# Computed mutational trials of a helical minibinder against a DHHA1 domain-containing protein

The site considered here poses a mixed chemical problem. Nonpolar side chains, which favor burial against other nonpolar groups, lie close to a cluster of acidic residues and to exposed backbone that can still form hydrogen bonds. A binder must therefore cover the greasy surface, answer the negative charge, and avoid burying polar groups without partners. The target is a DHHA1 domain-containing protein from a Marinimicrobia bacterium, and the binder is a 63-residue helical minibinder. All structures and binding effects in this document were inferred by computation; none was observed in an experiment.

Target sequence: MGNILSNLTFECDNELAWFIIDKSTLDECDSTPEEVGGLTDFVRTIRGVEVALMILDSGHDTCRINYRSKGKYIINGIAKTLGGGGHPLAAGAVLEGSMETVLPKVLNETKQSLQEQKYQSK

Starting binder sequence: SNPSEEAKEAAIRFLRKLLNLIFKRMGIKSPEERESLTDKKLAEFKKDPDSLIKLIELIKELQ

Here is the predicted structure of the unmutated complex.
Amino acid sequence: MGNILSNLTFECDNELAWFIIDKSTLDECDSTPEEVGGLTDFVRTIRGVEVALMILDSGHDTCRINYRSKGKYIINGIAKTLGGGGHPLAAGAVLEGSMETVLPKVLNETKQSLQEQKYQSK
Amino acid sequence: SNPSEEAKEAAIRFLRKLLNLIFKRMGIKSPEERESLTDKKLAEFKKDPDSLIKLIELIKELQ
């Protein structure tokens, strides 16, 4: 856990922007997962970003996943694959596991879906 | 009420709490000074949403 960065990371030609929030940040800020999830709406507005993704370690071996799309990609199918769901442009999931386990799984599923959607839109 | 606006308002509350904690860890002991610096950072974000990149990078200082 100690080497997981919480900084904003850009991938997929800068169309995917993702960040993590760990439990200590929630506790120290006295914040709720719902409050932090709203950051995803702002990250979606960054120039060039099409999909924003937050991964939150909420403690007790549980991570919350929050997606927002600007419209080019739909993300509720990704969320459903992860055991969650939602709307085509706003969705999420709750996964069991540590950040170390959950993060690579979520990123791989997300990148794969965006690549597939990019090819199919041609 | 508009759910998107409510989510944005909640995120602003989180950002304010986050910035206060960061400034405190940087050694700014005055709550009034931390509030002033926080106001300045949030005003920069309102003028240029891309400045959010720098705000989120600051989370790294806590984690």
């Amino acid at each position: 856990m100690g080497n997981i960065l919480s900084n904003l990371t850009f991938e997929c030609d800068n169309e995917l922007a993702w960040f993590i929030i760990d439990k200590s940040t929630l506790d120290e800020c006295d914040s709720t997962p719902e409050e932090v999830g709203g950051l995803t709406d702002f990250v979606r507005t960054i120039r060039g970003v099409e999909v924003a993704l937050m991964i939150l370690d909420s403690g007790h071996d549980t991570c919350r996943i929050n997606y927002r799309s600007k419209g080019k990609y739909i993300i509720n199918g990704i969320a459903k694959t992860l055991g969650g769901g939602g709307h085509p442009l706003a969705a999420g999931a709750v996964l069991e596991g540590s950040m170390e386990t959950v993060l690579p799984k979520v990123l791989n599923e997300t990148k794969q879906s965006l690549q597939e959607q990019k090819y199919q839109s041609k | 009420s508009n759910p998107s606006e409510e989510a944005k308002e909640a995120a602003i509350r989180f950002l304010r709490k986050l910035l206060n904690l960061i400034f405190k860890r940087m050694g700014i002991k005055s709550p009034e000074e931390r509030e002033s610096l926080t106001d300045k950072k949030l005003a920069e974000f309102k003028k240029d949403p891309d400045s959010l990149i720098k705000l989120i990078e600051l989370i790294k200082e806590l984690q």

On the target, the nonpolar part of the site includes L5, L8, F10, F19, L39, F42 and V43, and the acidic part includes E28, E34 and E35. In the starting model, helices 1 and 3 of the binder made most of the contacts. Binder K17 and R13 formed salt bridges with target E35, binder R25 did so with target E28, and binder D50 paired with target R47. Each trial below altered the template, meaning the best predicted design up to that point.

**Trial 1.** The mutations P3I + F14L were introduced together. The double mutant was a better predicted binder than the starting design and became the template. In the N-terminal loop, P3 had no steady target contact, whereas I3 packed on target D41, F42 and T45. On helix 1, F14 had packed on target T25, C29, S31, E35, V36 and L39; L14 kept the last three and added L26. Binder R13 also gained a salt bridge with target E34. The added nonpolar contact at position 3 may have helped, but this trial could not divide the effect between the two mutations.

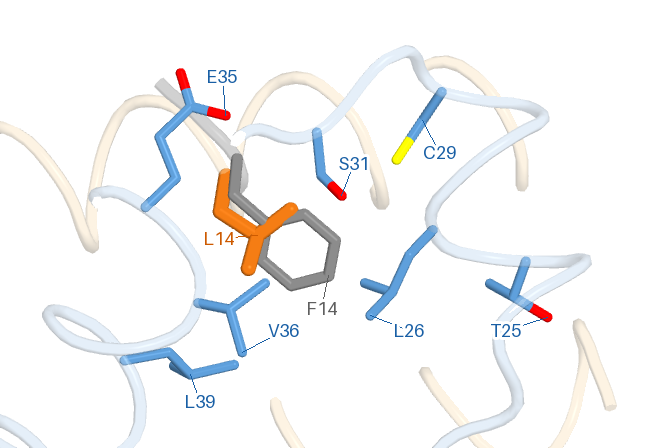
Close-up of F14L, with the old side chain in gray, the new one in orange and target residues T25, L26, C29, S31, E35, V36 and L39 in blue. Each close-up shows one of several predicted models, with close polar atoms joined by dashes; the text follows the consensus of the predictions, so the two can differ.

**Trial 2.** L14F restored phenylalanine at position 14 while leaving I3 in place. It came out far behind in the prediction, and the template was kept. L14 had packed on target L26, E35, V36 and L39. With F14 the model gave no reliable placement of the binder, so no new contacts can be compared. The larger aromatic ring probably suited this part of the site less well than leucine, at least with I3 present.

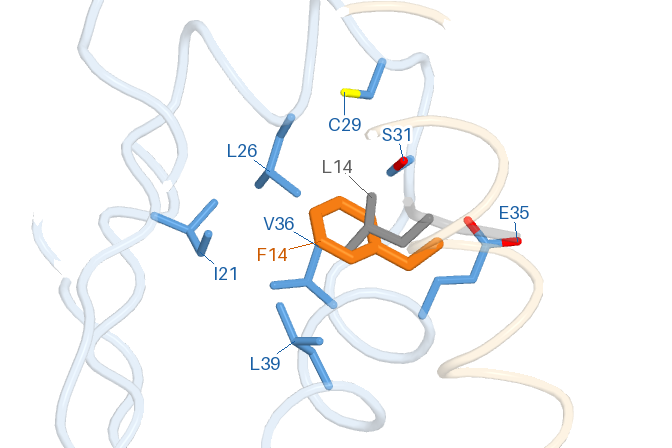
Close-up of L14F, drawn with target residues I21, L26, C29, S31, E35, V36 and L39.

**Trial 3.** E57Q removed a negative charge from helix 3. The mutant was predicted to bind about as well as the template, which stayed unchanged. E57 had hydrogen-bonded to target N7 and packed against it; Q57 packed on target S6 instead. The salt bridge between binder R13 and target E34 was also absent from the new model. Since the polar partners at position 57 were uncharged, the charge itself may have mattered little there.

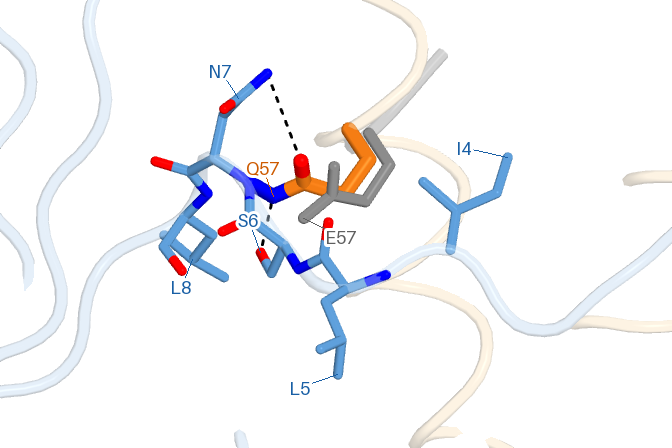
Close-up of E57Q, drawn with target residues I4, L5, S6, N7 and L8.

**Trial 4.** L21F placed an aromatic ring on helix 1. This mutation was predicted to destabilize the complex strongly, and it was not carried forward. L21 had packed on target E28. No trustworthy binding pose emerged for F21, leaving its contacts unknown. The greater bulk of phenylalanine may have been poorly accommodated, although the missing pose prevents a closer explanation.

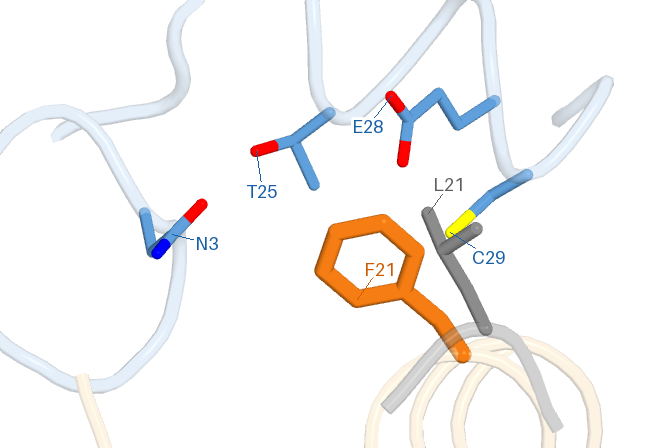
Close-up of L21F, drawn with target residues N3, T25, E28 and C29.

**Trial 5.** I56F put an aromatic ring on helix 3. It was a better predicted binder and became the template. I56 had packed only on target L8, while F56 reached L5, L8, F19, L39 and V43. Elsewhere, binder A11 gained packing on target L39, and binder L18 on I4 and I21; binder A7 lost its packing on D41, and E57 its packing on N7. The larger nonpolar side chain likely helped by covering more of the target's greasy surface.

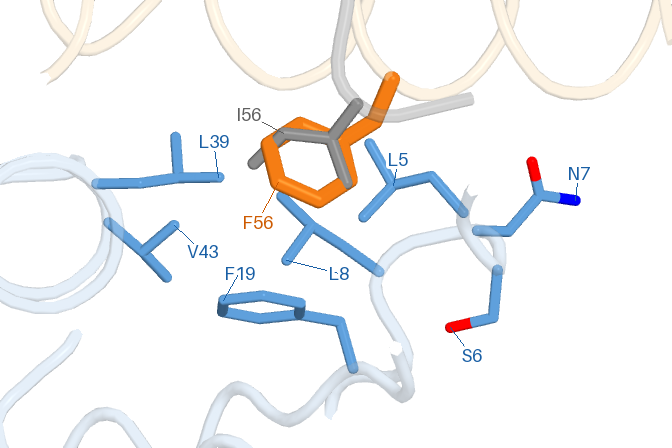
Close-up of I56F, drawn with target residues L5, S6, N7, L8, F19, L39 and V43.

**Trial 6.** K47R + F56Y combined a change on helix 2 with one on helix 3. Together they were predicted to destabilize the complex greatly, so the template was retained. K47 had only grazed target F42, and R47 of the binder had no steady target contact. F56 had packed on target L5, L8, F19, L39 and V43; Y56 kept only L5 and L8. Binder K8, A11 and P49 also lost contacts. Tyrosine's added hydroxyl may have been unwelcome among nonpolar side chains, but the mutations were not separated.

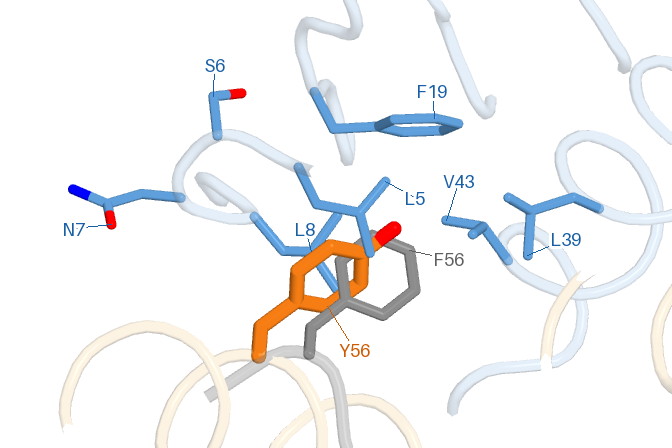
Close-up of F56Y, drawn with target residues L5, S6, N7, L8, F19, L39 and V43.

**Trial 7.** I22A shortened a nonpolar side chain on helix 1. The mutant came out ahead in the prediction and became the template. I22 had packed on target I4, whereas A22 made only slight contact with it. Binder I59, on helix 3, now packed on that same target residue. The smaller alanine may have left more room for this alternative contact.

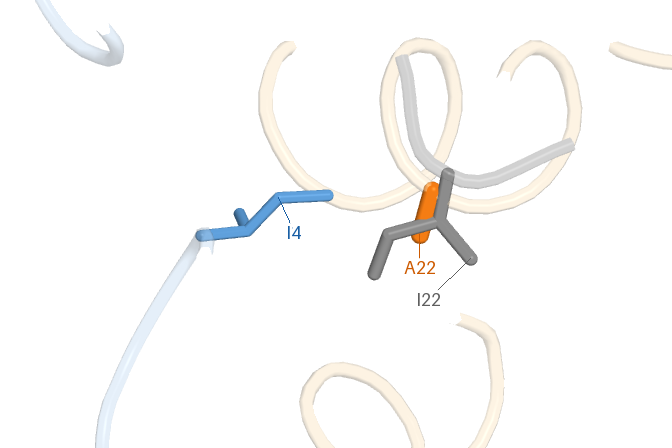
Close-up of I22A, drawn with target residue I4.

**Trial 8.** A11G removed a methyl group from helix 1. It was a poorer predicted binder, and the template did not change. A11 had packed on target G38, L39 and F42; G11 only skimmed these residues and E35. Binder I12 gained packing on target F42, while P49 lost its contact with T45. The weaker contact at position 11 fits the loss of the methyl group, though it need not account for the whole outcome.

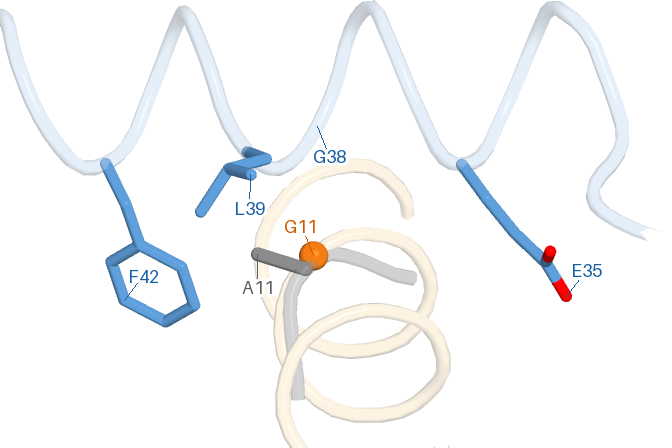
Close-up of A11G, drawn with target residues E35, G38, L39 and F42.

**Trial 9.** L14T introduced a smaller, polar side chain on helix 1. It was predicted to destabilize the complex by a large margin, and L14 was retained. T14 formed a hydrogen bond to the backbone of target E35 and still packed on E35, V36 and L39, but contact with L26 was gone. Binder A10 and R13 no longer packed on target E35, nor A11 on L39. The new hydrogen bond apparently did not make up for the lost nonpolar surface.

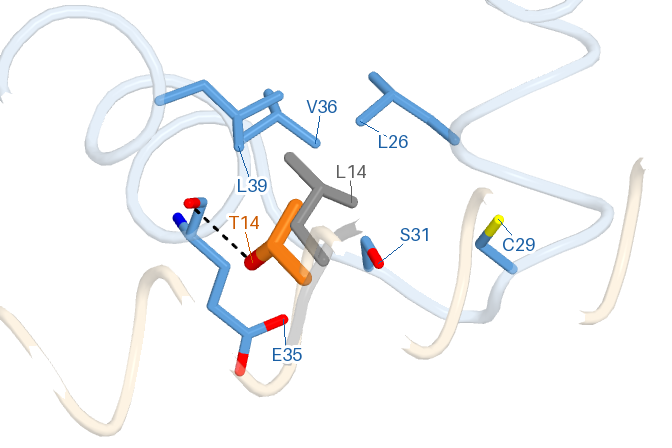
Close-up of L14T, drawn with target residues L26, C29, S31, E35, V36 and L39.

**Trial 10.** A22E placed a negative charge on helix 1. The result was a far poorer predicted binder, and the template stood. A22 had lightly touched target I4; E22 had only a faint contact with target G2. Packing was also lost between binder A11 and target L39, L18 and I21, and L21 and I4. A charged side chain that found no partner near nonpolar I4 offers a plausible reason.

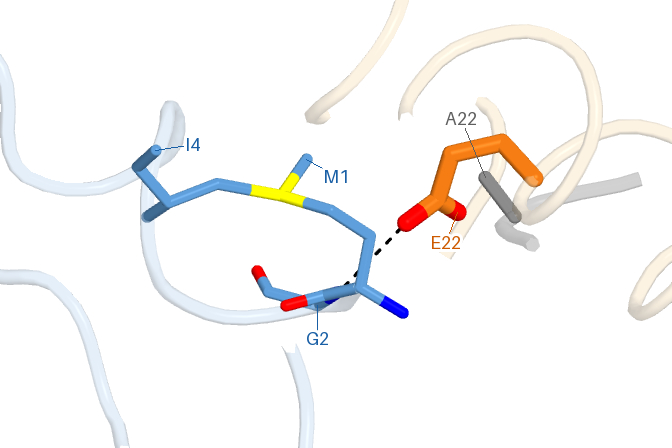
Close-up of A22E, drawn with target residues M1, G2 and I4.

**Trial 11.** A10N + I12L + F45A + K60E spread four mutations over the three helices. The combined variant was predicted to be level with the template, which was kept. Position 10 packed on target E34 and E35 before and after, and position 12 made the same slight contact with F42. F45 had no steady contact, while A45 lightly touched F42. K60 had packed on target N7, and E60 packed on S6 and N7. This broad preservation of contacts is consistent with the flat result, although opposing effects could be hidden in the combination.

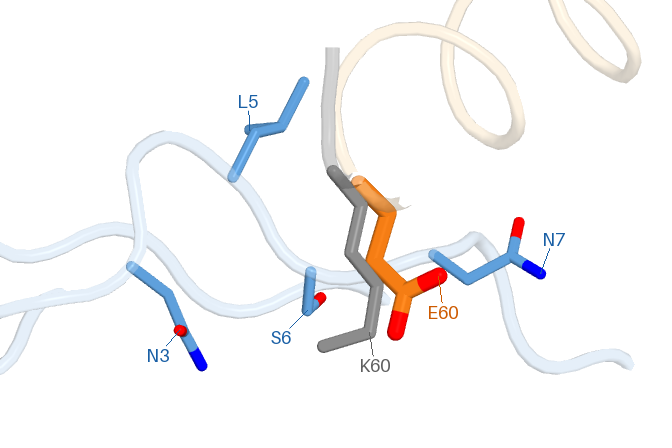
Close-up of K60E, drawn with target residues N3, L5, S6 and N7.

**Trial 12.** R25Y + P49L + I53V + K60L changed one residue on helix 1 and three on helix 3. The variant came out far behind in the prediction and was not adopted. R25 had formed a salt bridge with target E28, hydrogen-bonded to the backbone of G2, and packed on M1 and I4. P49 had packed on target F42 and T45, I53 on F10, and K60 on N7. The model could not place the mutant dependably. Loss of the positive charge at position 25 may have contributed, but no single mutation can be held responsible.

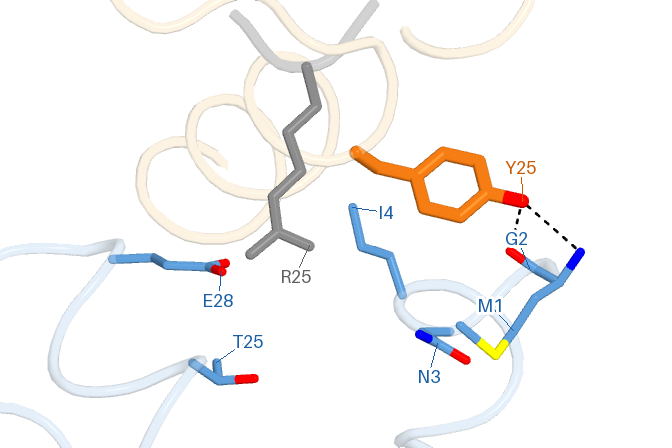
Close-up of R25Y, drawn with target residues M1, G2, N3, I4, T25 and E28.

**Trial 13.** P49A replaced the proline at the start of helix 3. Predicted binding was essentially unchanged, and P49 remained in the template. P49 had packed on target F42 and T45, while A49 packed on I46. The salt bridge between binder D50 and target R47 disappeared from the model. The contacts do not explain why these losses left the prediction level.

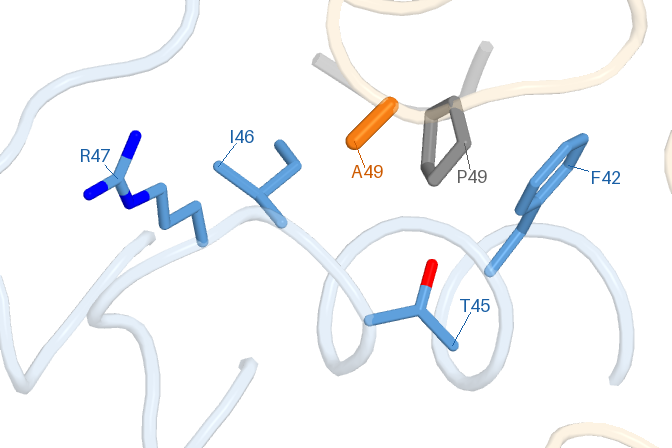
Close-up of P49A, drawn with target residues F42, T45, I46 and R47.

**Trial 14.** A22L + L52K paired a larger nonpolar residue on helix 1 with a charged one on helix 3. The pair was predicted to destabilize the complex strongly, and neither mutation was kept. L22 packed on target I4, which A22 had only brushed. L52 had packed on target F42, V43 and I46; K52 kept F42 and I46, lost V43, and hydrogen-bonded to T45. Binder R25 lost its hydrogen bond to the backbone of target G2. A lysine charge beside nonpolar residues may have been costly, but the two effects remain entangled.

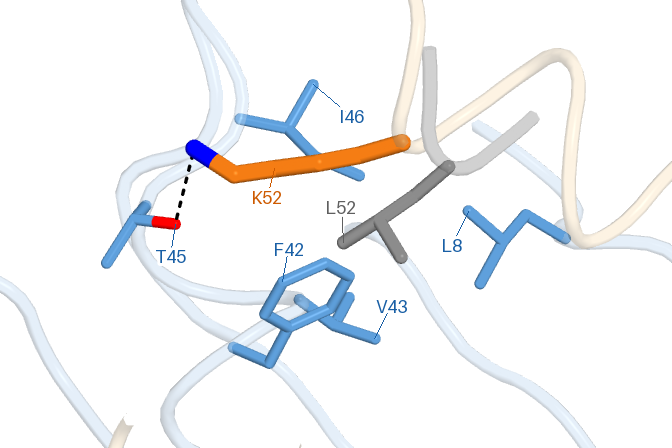
Close-up of L52K, drawn with target residues L8, F42, V43, T45 and I46.

**Trial 15.** F56K exchanged the aromatic ring on helix 3 for a charged chain. It was a far poorer predicted binder, so F56 stayed. F56 had packed on target L5, N7, L8, F19, L39 and V43, whereas K56 packed only on F10. Binder I59 and L62 gained nonpolar contacts with the target, but A11 and P49 lost packing, and D50 lost its hydrogen bond to the backbone of R47. Lysine's charge probably made it a poor substitute on this largely nonpolar surface.

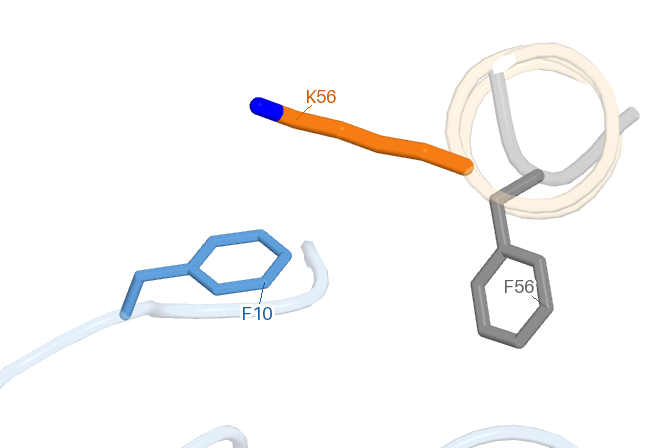
Close-up of F56K with the old binder laid onto the new pose, drawn with target residue F10.

**Trial 16.** A7S + I12L + F45A + L55I again altered all three helices. The combination was predicted to stabilize the complex relative to the template, and all four mutations were carried forward. A7 had only grazed target G38 and D41, while S7 hydrogen-bonded to D41. L12 kept the slight contact that I12 had made with target F42. F45 had lacked a steady contact, whereas A45 packed on F42; position 55 had none before or after. Serine's polarity allowed the new hydrogen bond, which may have helped, but the four contributions were not isolated.

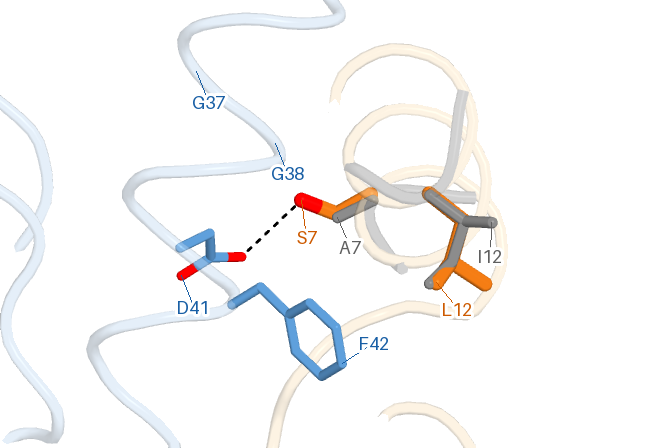
Close-up of A7S and I12L, drawn with target residues G37, G38, D41 and F42.

**Trial 17.** A10N was tested alone on helix 1. Its predicted binding matched that of the template, and A10 was kept. Both A10 and N10 packed on target E34 and E35. Asparagine's extra polar group brought no new contact in the model, in keeping with the lack of change.

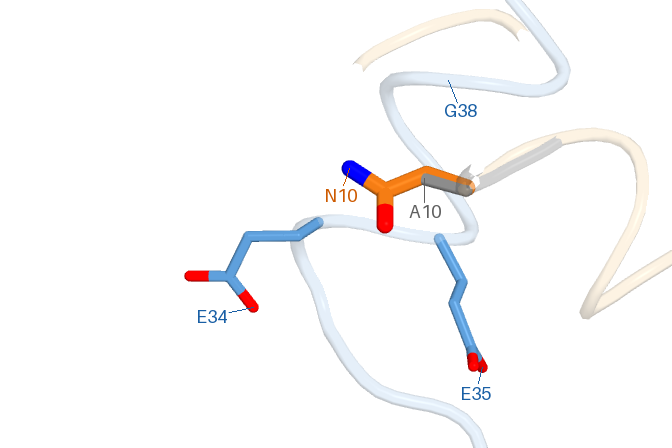
Close-up of A10N, drawn with target residues E34, E35 and G38.

**Trial 18.** L21Y + L52W added aromatic rings to helices 1 and 3. This variant came out far behind in the prediction, leaving the template in place. L21 had packed on target I4 and E28, and Y21 added T25 and C29. L52 had packed on target F42, V43 and I46, but W52 kept only F42. Binder R25 lost its salt bridge with target E28, and K8 and A45 lost packing on F42. The bulkier rings may have disturbed neighboring contacts, though the trial cannot say which one mattered more.

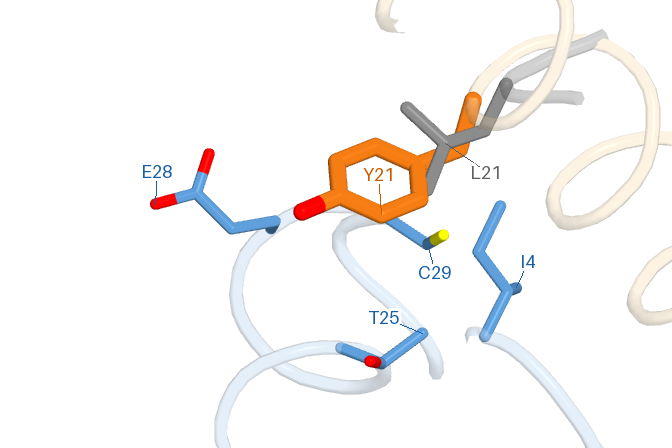
Close-up of L21Y, drawn with target residues I4, T25, E28 and C29.

**Trial 19.** A11G + T38A removed a methyl group from helix 1 and changed a residue on helix 2. The double mutant was predicted to perform about the same as the template and was not adopted. A11 had packed on target G38, L39 and F42; G11 had only slight contact with E35, G38 and L39. Position 38 had no steady contact either way. Binder L12 gained packing on target F42, L18 gained packing on L5, and the backbone of S1 hydrogen-bonded to that of target K70. These gains may have offset the smaller surface of glycine.

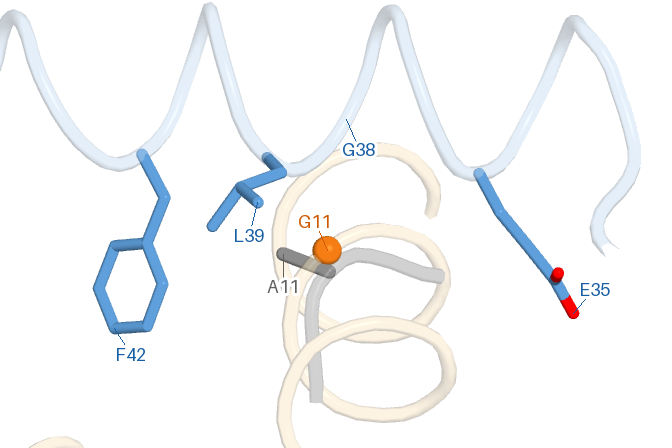
Close-up of A11G, drawn with target residues E35, G38, L39 and F42.

The best predicted design was the template set in trial 16. It carried P3I, A7S, I12L, F14L, I22A, F45A, L55I and I56F, and was a far better predicted binder than the starting design.

Final binder sequence: SNISEESKEAALRLLRKLLNLAFKRMGIKSPEERESLTDKKLAEAKKDPDSLIKIFELIKELQ

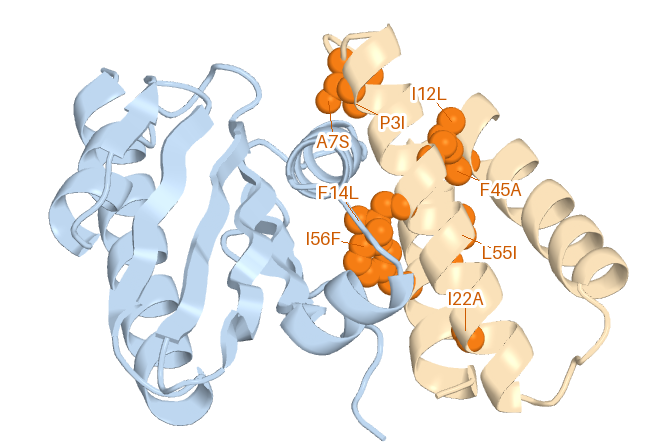
The whole final complex, with the target in pale blue, the binder in pale orange and the side chains that differ from the start shown as orange spheres.

**What this target wants from a binder.** The predictions favored a nonpolar core whose side chains were matched in size to each position. Position 56 carried much of it: phenylalanine, packed among target L5, L8, F19, L39 and V43, was preferred to isoleucine and strongly preferred to lysine. Tyrosine also fared badly there, but only alongside K47R. At position 14, leucine was strongly favored over both phenylalanine and threonine, so neither a larger ring nor a polar replacement was a good choice against target L26, V36 and L39.

Leucine also looked best at position 21, where phenylalanine alone fared far worse and tyrosine failed in company with L52W. Position 22 favored a small residue near target I4: alanine outperformed isoleucine and, by a wide margin, glutamate. Leucine at position 52 is worth keeping, with less certainty, because its lysine and tryptophan replacements were tested only in combinations.

Around this core, the final model placed positive charges opposite target acids, with binder R13 and K17 at E35 and R25 at E28, and a negative charge, D50, at target R47. These pairings suit the site's chemistry, but R13, K17 and D50 were never mutated, and R25 was changed only within a group. I3 and S7 arrived in favorable combinations, so their separate value is unproven.

Other positions were more forgiving. A10N, P49A and E57Q each left the prediction level when tested alone. A11G was unfavorable by itself in one template but neutral with T38A in a later one, so alanine there is a cautious preference. Above all, the predictions advise against placing charge at positions 22 and 56, or larger aromatic rings at positions 14 and 21.